# Designing a minibinder against a Pseudomonas DUF3077 protein

The binder covered a largely nonpolar surface formed by helices of a DUF3077 domain-containing protein from Pseudomonas, with polar and charged side chains scattered along it. Every structure and binding outcome here was computed, and none was measured in an experiment.

Target sequence: MNKIVPDPPRAIFGKTAMVAFGHCKAGHTPMFTVRAEIDTEDALVHASLLIKGIYDTLQQLTEFAEDVPKNGLLFSSLYSAEMAKGLVDAVIDGIEMGRLRVSAQ

Starting minibinder, 89 residues: SSSIRVILMALKLSLSFFKVLGVSDEKRKEFVEEFKEAGGSPEAFMKLAEKVVKEVVEERRKKKEEEGKIEALEEVINHFLQILKIFLD

In silico complex, binder last:
């Protein structure tokens, strides 16, 4: 009984590495991580959506600056920026880890 | 150093935000050309972006807009610059 079934193709070079972000002043421990093994395309789609959210928020604040309480919206935009950068860095680190594994073979 | 993809995110956001601020098509094209001529570095990006937004504030003060509106805009601009620093770090 020796049926060998090839594994489905894996996009090893198309997966995220783990990236931590959201450093707290007191502890140096990041509050958030991008999980490893997320499909690169999914991670980049979400980074793009976060950037669109940042733009829309900045646009609203610029157009209605005196009429809108700003603190929550501004901090939400900063966190969105950290998340978007974290997703892109996780994709880049995933590519670099894939290159290192190939080189070591 | 910053990846090209993170720099492109910063560029897309900045050009869109400059349009919201009323920066002309010509000035936005000049920003892109000056960034390329400076070698496309994060430091050049930040310096050029700061120049653009400083000029916006100066123009609104020359037009004698209400100081409360200008101060509110400066708060948004300062956050925009903080977002760029996150991307480019």
């Amino acid at each position: 009984m020796n049926k060998i079934v090839p594994d489905p193709p894996r996009a090893i070079f198309g997966k995220t590495a783990m990236v931590a972000f959201g450093h707290c002043k007191a502890g140096h421990t990041p509050m958030f991580t991008v999980r490893a093994e997320i499909d690169t395309e999914d991670a980049l789609v979400h980074a793009s959506l976060l950037i669109k959210g940042i733009y829309d928020t900045l646009q609203q604040l610029t157009e209605f600056a005196e009429d809108v309480p700003k603190n929550g919206l501004l901090f939400s935009s900063l966190y969105s920026a950290e998340m978007a950068k974290g997703l892109v860095d996780a994709v880049i680190d995933g590519i670099e880890m894939g290159r290192l594994r190939v080189s070591a073979q | 150093s910053s990846s090209i993809r993170v720099i492109l995110m910063a560029l897309k956001l900045s050009l869109s935000f400059f349009k919201v601020l009323g920066v002309s098509d010509e000035k936005r094209k000049e920003f892109v050309e000056e960034f390329k001529e400076a070698g496309g570095s994060p430091e050049a990006f930040m310096k050029l972006a700061e120049k653009v937004v400083k000029e916006v504030v100066e123009e609104r003060r020359k037009k004698k807009e209400e100081e409360g509106k200008i101060e509110a805009l400066e708060e948004v601009i300062n956050h925009f610059l903080q977002i760029l620093k996150i991307f480019l770090d």

The binder's helix 1 lay against target residues including Ile51, Tyr55 and Val88, while its helix 4 met Leu61, Leu74, Leu78 and Ala81. Both reached the target's Leu58. Each trial was compared with the current lead, initially this starting design.

## The contact faces of helices 1 and 4

Trial 1, L13V+K69R+A72M, was expected to give a much weaker binder. The binder's Leu13 had rested on target Ile54 and Tyr55, its Lys69 had made a backbone hydrogen bond with target Glu66, and its Ala72 had met target Ala65. The variant could not be placed reliably on the target, so its contacts were unknown. Valine's shorter reach may have contributed.

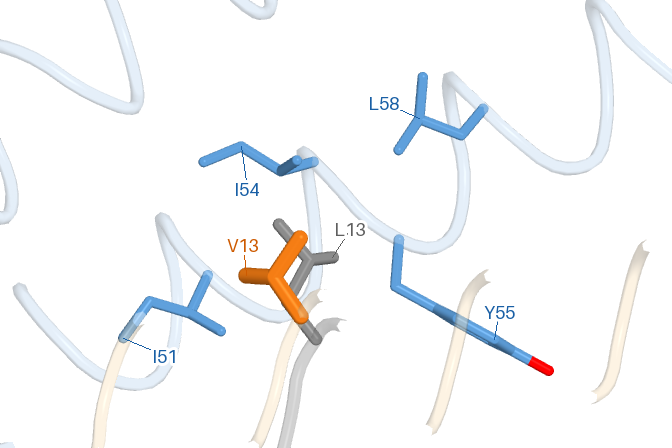
L13V is shown with the old side chain in gray, the new one in orange, and target Ile51, Ile54, Tyr55 and Leu58 in blue. Only one of the repeated predictions is pictured each time, with dashes for its possible hydrogen bonds; the text goes by what most predictions agree on, which may be fewer bonds.

S16I+V20N+K69N, in trial 2, was also predicted to bind much more weakly. Binder Ser16 had touched target Tyr55, and binder Val20 had sat against target Tyr55, Gln59 and Thr62. No dependable complex emerged. Burying a polar asparagine at position 20 could be costly, though its effect was not isolated.

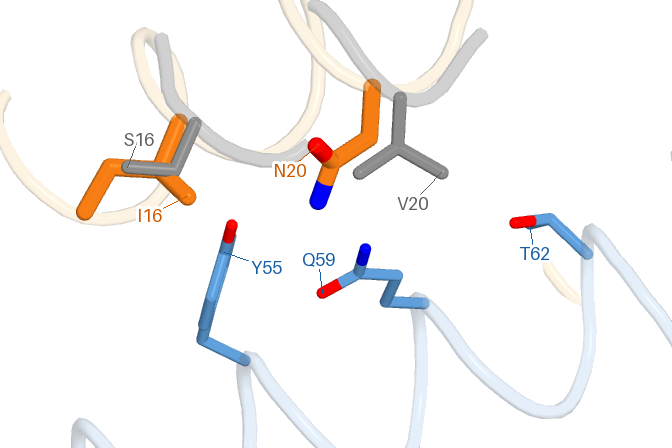
V20N and S16I appear beside target Tyr55, Gln59 and Thr62.

Trial 3 paired F17L+F87Y, and a far weaker binder was expected. The binder's phenylalanines had contacted target Leu58 and Ala81, respectively. Leucine offers less surface, and tyrosine adds a hydroxyl that needs a partner if buried, but the variant's position was too uncertain to check either idea.

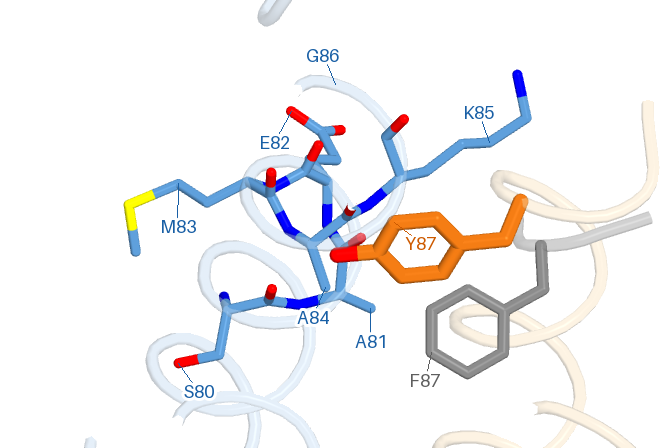
F87Y, laid onto the earlier design's pose, is shown near target Ala81, Ala84 and Lys85.

With K69R+F87Q, trial 4 was expected to bind much more weakly. Arginine preserved the charge near target Glu66, whereas glutamine replaced the ring on target Ala81 with a polar amide. Lost nonpolar packing was a plausible cause, although no trustworthy arrangement was found.

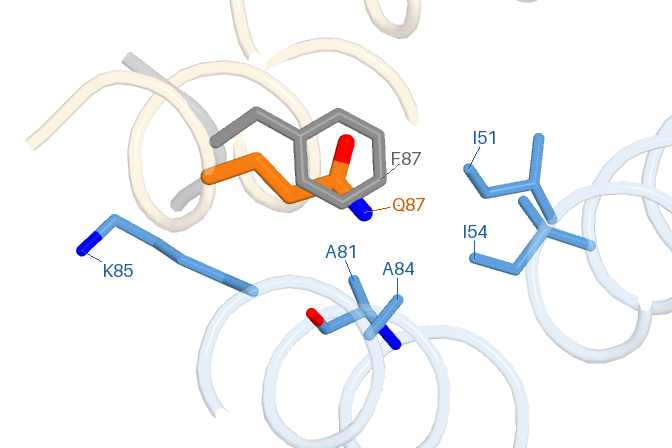
F87Q is overlaid on the earlier pose with target Ile51, Ile54, Ala81, Ala84 and Lys85.

Trial 5, L73S+Q82H, yielded a much weaker predicted binder with no settled placement. Binder Leu73 had only grazed target Thr62, as had binder Gln82 target Leu78. Such marginal contacts did not explain the result.

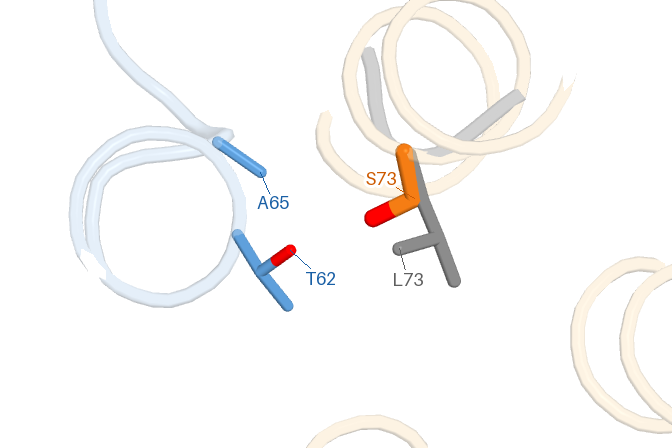
L73S is drawn with target Thr62 and Ala65.

For trial 6, M9R+K69Q+I83L, the expectation was again a far weaker binder. Binder Met9 had lain against target Ile51 and Val88, and binder Ile83 against target Ile54, Leu58, Ser77 and Ala81. The new contacts could not be established. A charge in the first patch or an altered shape in the second might have spoiled the fit. The starting design remained the current lead.

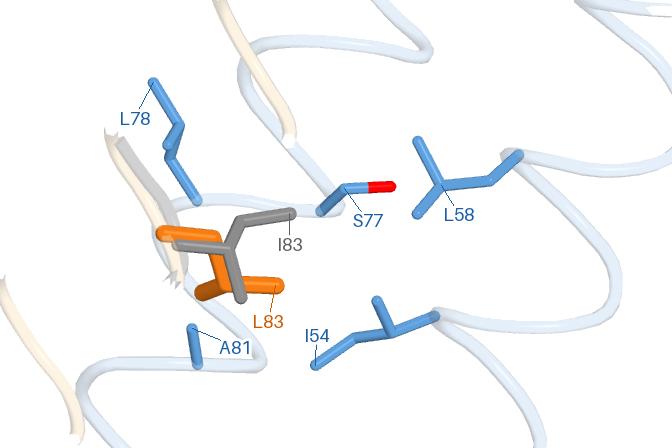
I83L is superimposed on the earlier pose among target Ile54, Leu58, Ser77, Leu78 and Ala81.

## Around target Leu58 and Ala65

Trial 7, S16G+V20I+H79L, was expected to be a stronger binder and became the current lead. Binder His79 had contacted target Leu74 and Leu78; leucine kept both and also reached Leu58 and Ser77. The binder's Ile20 retained valine's partners, while its Gly16 only brushed target Tyr55.

Elsewhere, binder Met9 traded target Val88 for Lys85, binder Lys69 lost its backbone hydrogen bond, and binder Ile83 left target Ser77. A nonpolar side chain at position 79 probably suited the leucine-rich patch, but the credit belonged to the three mutations together.

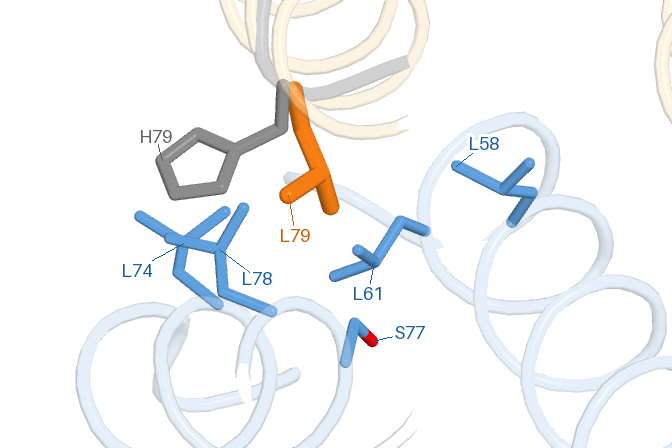
H79L is shown amid target Leu58, Leu61, Leu74, Ser77 and Leu78.

K51E+A72S, in trial 8, gave a stronger predicted binder, and both mutations were carried forward. Binder Ala72 had by then only skimmed target Ala65 and Lys70, whereas serine settled against Ala65. Binder Met9 also regained target Val88. Position 51, on the binder's helix 3, had no consistent contact before or after, though an indirect effect of its charge reversal could not be excluded.

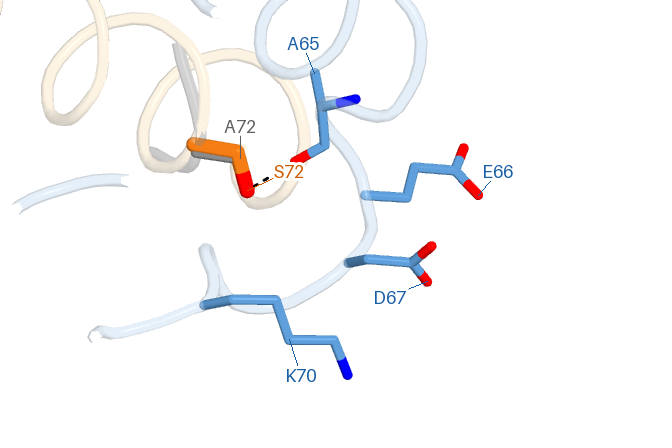
A72S appears with target Ala65, Glu66, Asp67 and Lys70.

Trial 9 introduced V6I+F17L+S72I and was expected to bind much more weakly. These binder positions had met target Val88, Leu58 and Ala65, respectively, and the variant had no reliable binding geometry. Isoleucine may have crowded either site it entered. F17L had now appeared in two weakened designs, though never alone.

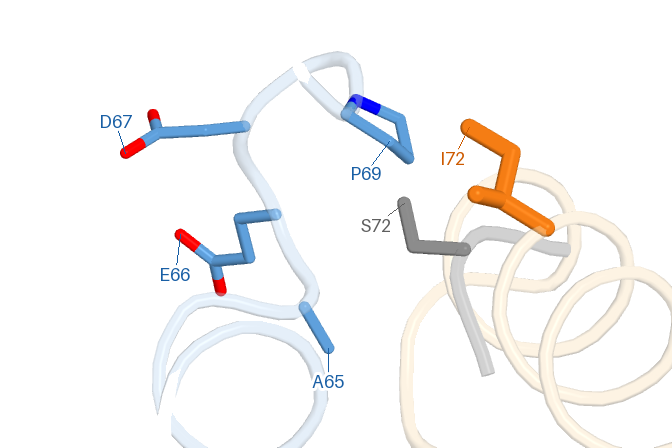
S72I is laid onto the earlier pose beside target Ala65, Glu66, Asp67 and Pro69.

## Along the target helix bearing Leu78 and Ala81

A much weaker binder was expected from trial 10, E75Y+F87Y. In the current lead, binder Glu75 had no persistent partner, while binder Phe87 rested on target Ala81. The variant's placement was unresolved, but the echo of trial 3 suggested that a hydroxyl at position 87 was poorly tolerated.

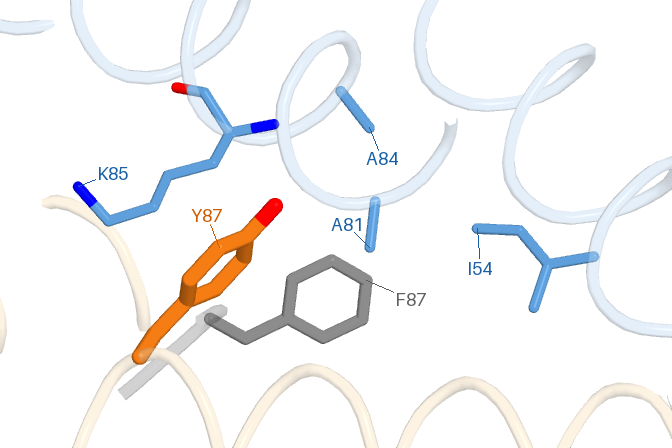
F87Y is drawn with target Ile54, Ala81, Ala84 and Lys85.

Trial 11, L21M+V76T+I86S, was predicted to be far weaker as a binder. Binder Val76 had met target Leu61, and binder Ile86 had covered target Leu78, Ala81 and Glu82; binder Leu21 had scarcely reached target Thr62. No credible complex was obtained. Swapping two nonpolar contact residues for hydroxyl-bearing ones probably reduced favorable burial.

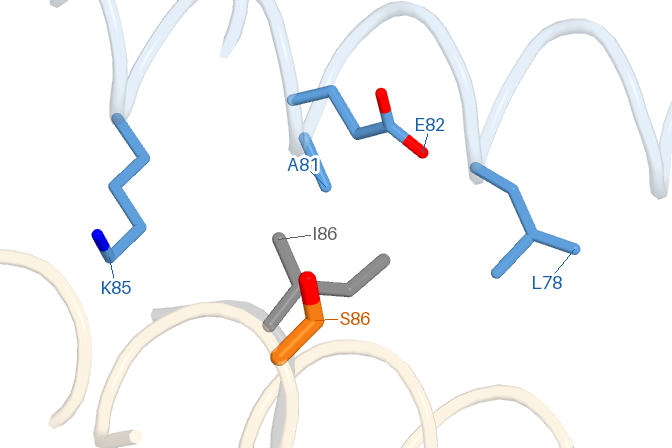
I86S is overlaid on the earlier pose near target Leu78, Ala81, Glu82 and Lys85.

V6Y+I83F made trial 12 a much weaker binder in the prediction. Binder Val6 had adjoined target Val88, and binder Ile83 target Ala81. Aromatic rings may have been too bulky there, although the variant could not be positioned well enough to tell.

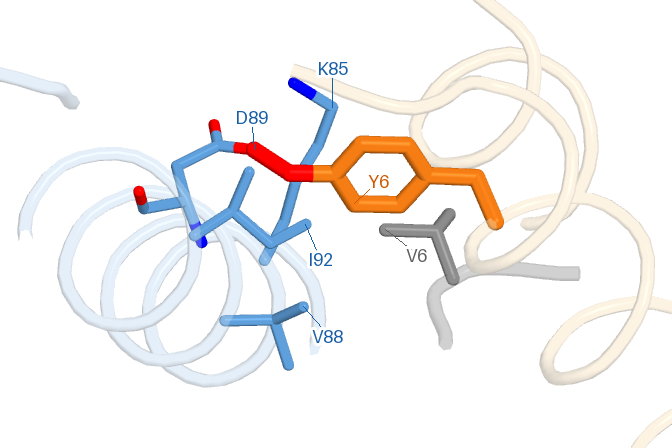
V6Y appears beside target Lys85, Val88, Asp89 and Ile92.

Trial 13 combined I4L+L79F and was expected to be a much weaker binder. Binder position 4 made no steady contact with either side chain. At position 79, phenylalanine kept target Leu74 and picked up Phe75, but gave up Leu58, Ser77 and Leu78. Binder Ile83 gained target Ser77 and Leu78, evidently without compensating. The shift suggested that leucine's shape mattered as well as its nonpolar character.

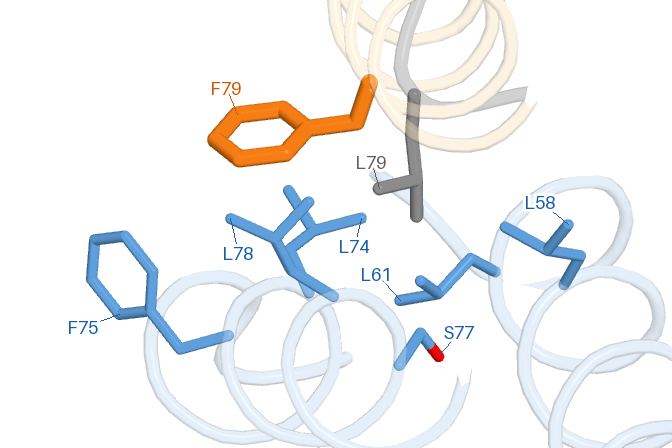
L79F is shown with target Leu58, Leu61, Leu74, Phe75, Ser77 and Leu78.

## The track of helix 1

In trial 14, I20F+K69L produced a far weaker expected binder whose orientation was uncertain. Binder Ile20 had fitted against target Tyr55, Gln59 and Thr62, where a ring may have been too large. Replacing binder Lys69 also removed a positive charge beside target Glu66.

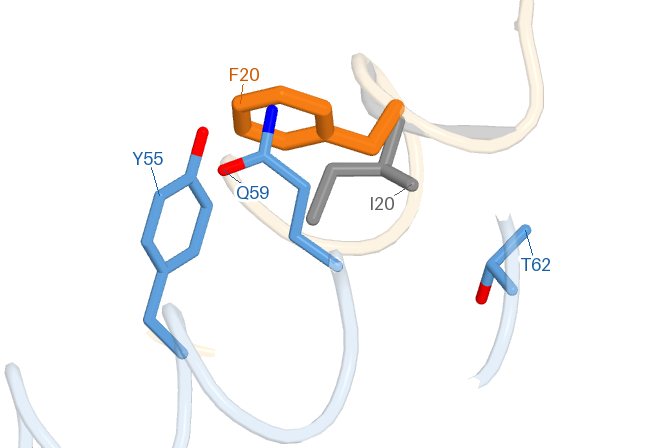
I20F is superimposed on the earlier pose with target Tyr55, Gln59 and Thr62.

Trial 15, L13A+F87R, was likewise expected to bind much more weakly. Alanine shortened the side chain that had met target Ile54 and Tyr55, and arginine put a charge where phenylalanine had met target Ala81. Either could have disrupted packing, but no firm structure was available to distinguish them.

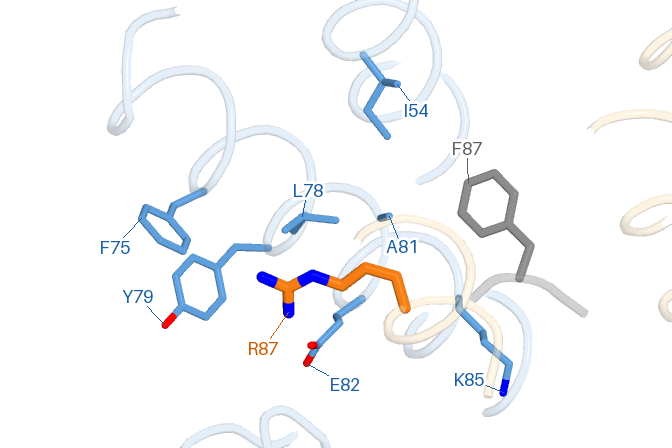
F87R is laid onto the earlier pose near target Leu78, Ala81, Glu82 and Lys85.

R5L+V6G, in trial 16, was expected to give a stronger binder and was kept. Binder Arg5 had only brushed target Val88, Ile92 and Ile95, whereas leucine packed against Val88 and Ile92. Binder Gly6 gave up valine's contact with target Val88, and the binder's Asp89 gained a backbone hydrogen bond with target Lys85. Leucine seemed to take over the nonpolar patch from its neighbor, though neither mutation was tried alone.

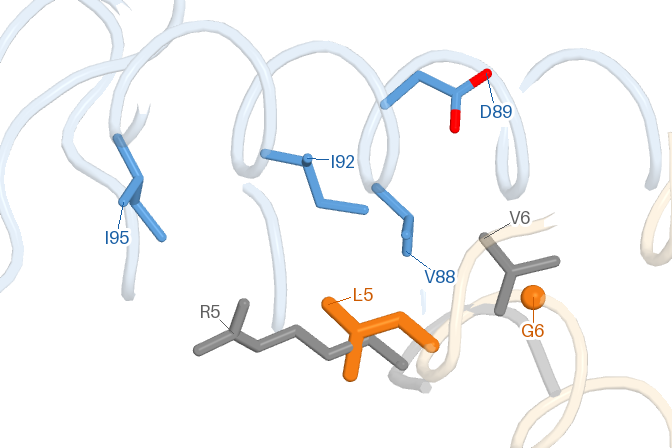
R5L and V6G are drawn with target Val88, Asp89, Ile92 and Ile95.

## The whole interface

The best design came from trial 16 and carried R5L+V6G+S16G+V20I+K51E+A72S+H79L. It was expected to be a much stronger binder than the start, and its interface was modelled with confidence.

Final sequence: SSSILGILMALKLSLGFFKILGVSDEKRKEFVEEFKEAGGSPEAFMKLAEEVVKEVVEERRKKKEEEGKIESLEEVINLFLQILKIFLD

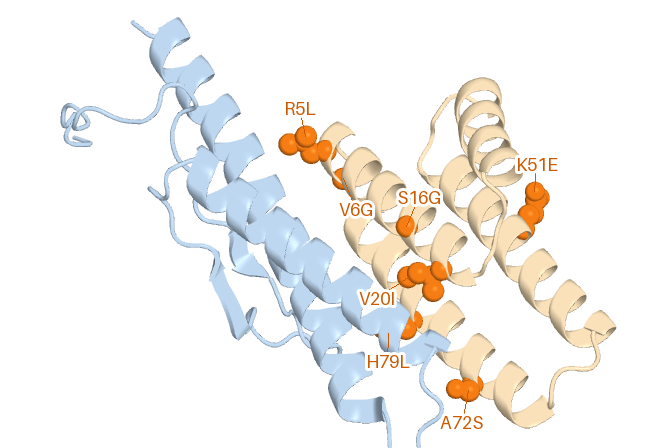
The final complex is shown with the target in pale blue, the binder in pale orange, and side chains that differ from the start as orange spheres.

The predictions favored a closely fitted nonpolar face. On binder helix 1, this meant Leu5 against target Val88 and Ile92, Met9 and Leu13 over target Ile51, Ile54 and Tyr55, Phe17 on target Leu58, and Ile20 beside target Thr62. On helix 4, it meant aliphatic side chains at 76, 79, 83 and 86, notably leucine at 79, with phenylalanines at 80 and 87. Polar contacts flanked this face: a salt bridge from binder Glu75 to target Lys70, and the backbone hydrogen bond between binder Asp89 and target Lys85. Small residues were accommodated at binder positions 6, 16 and 72.

The predictions disfavored designs that put polar or charged groups at binder positions 9, 20, 76, 86 or 87, shortened 13 or 17, or introduced aromatic bulk at 6, 20, 79 or 83. Because the mutations always came in combination, each of these preferences remained an inference.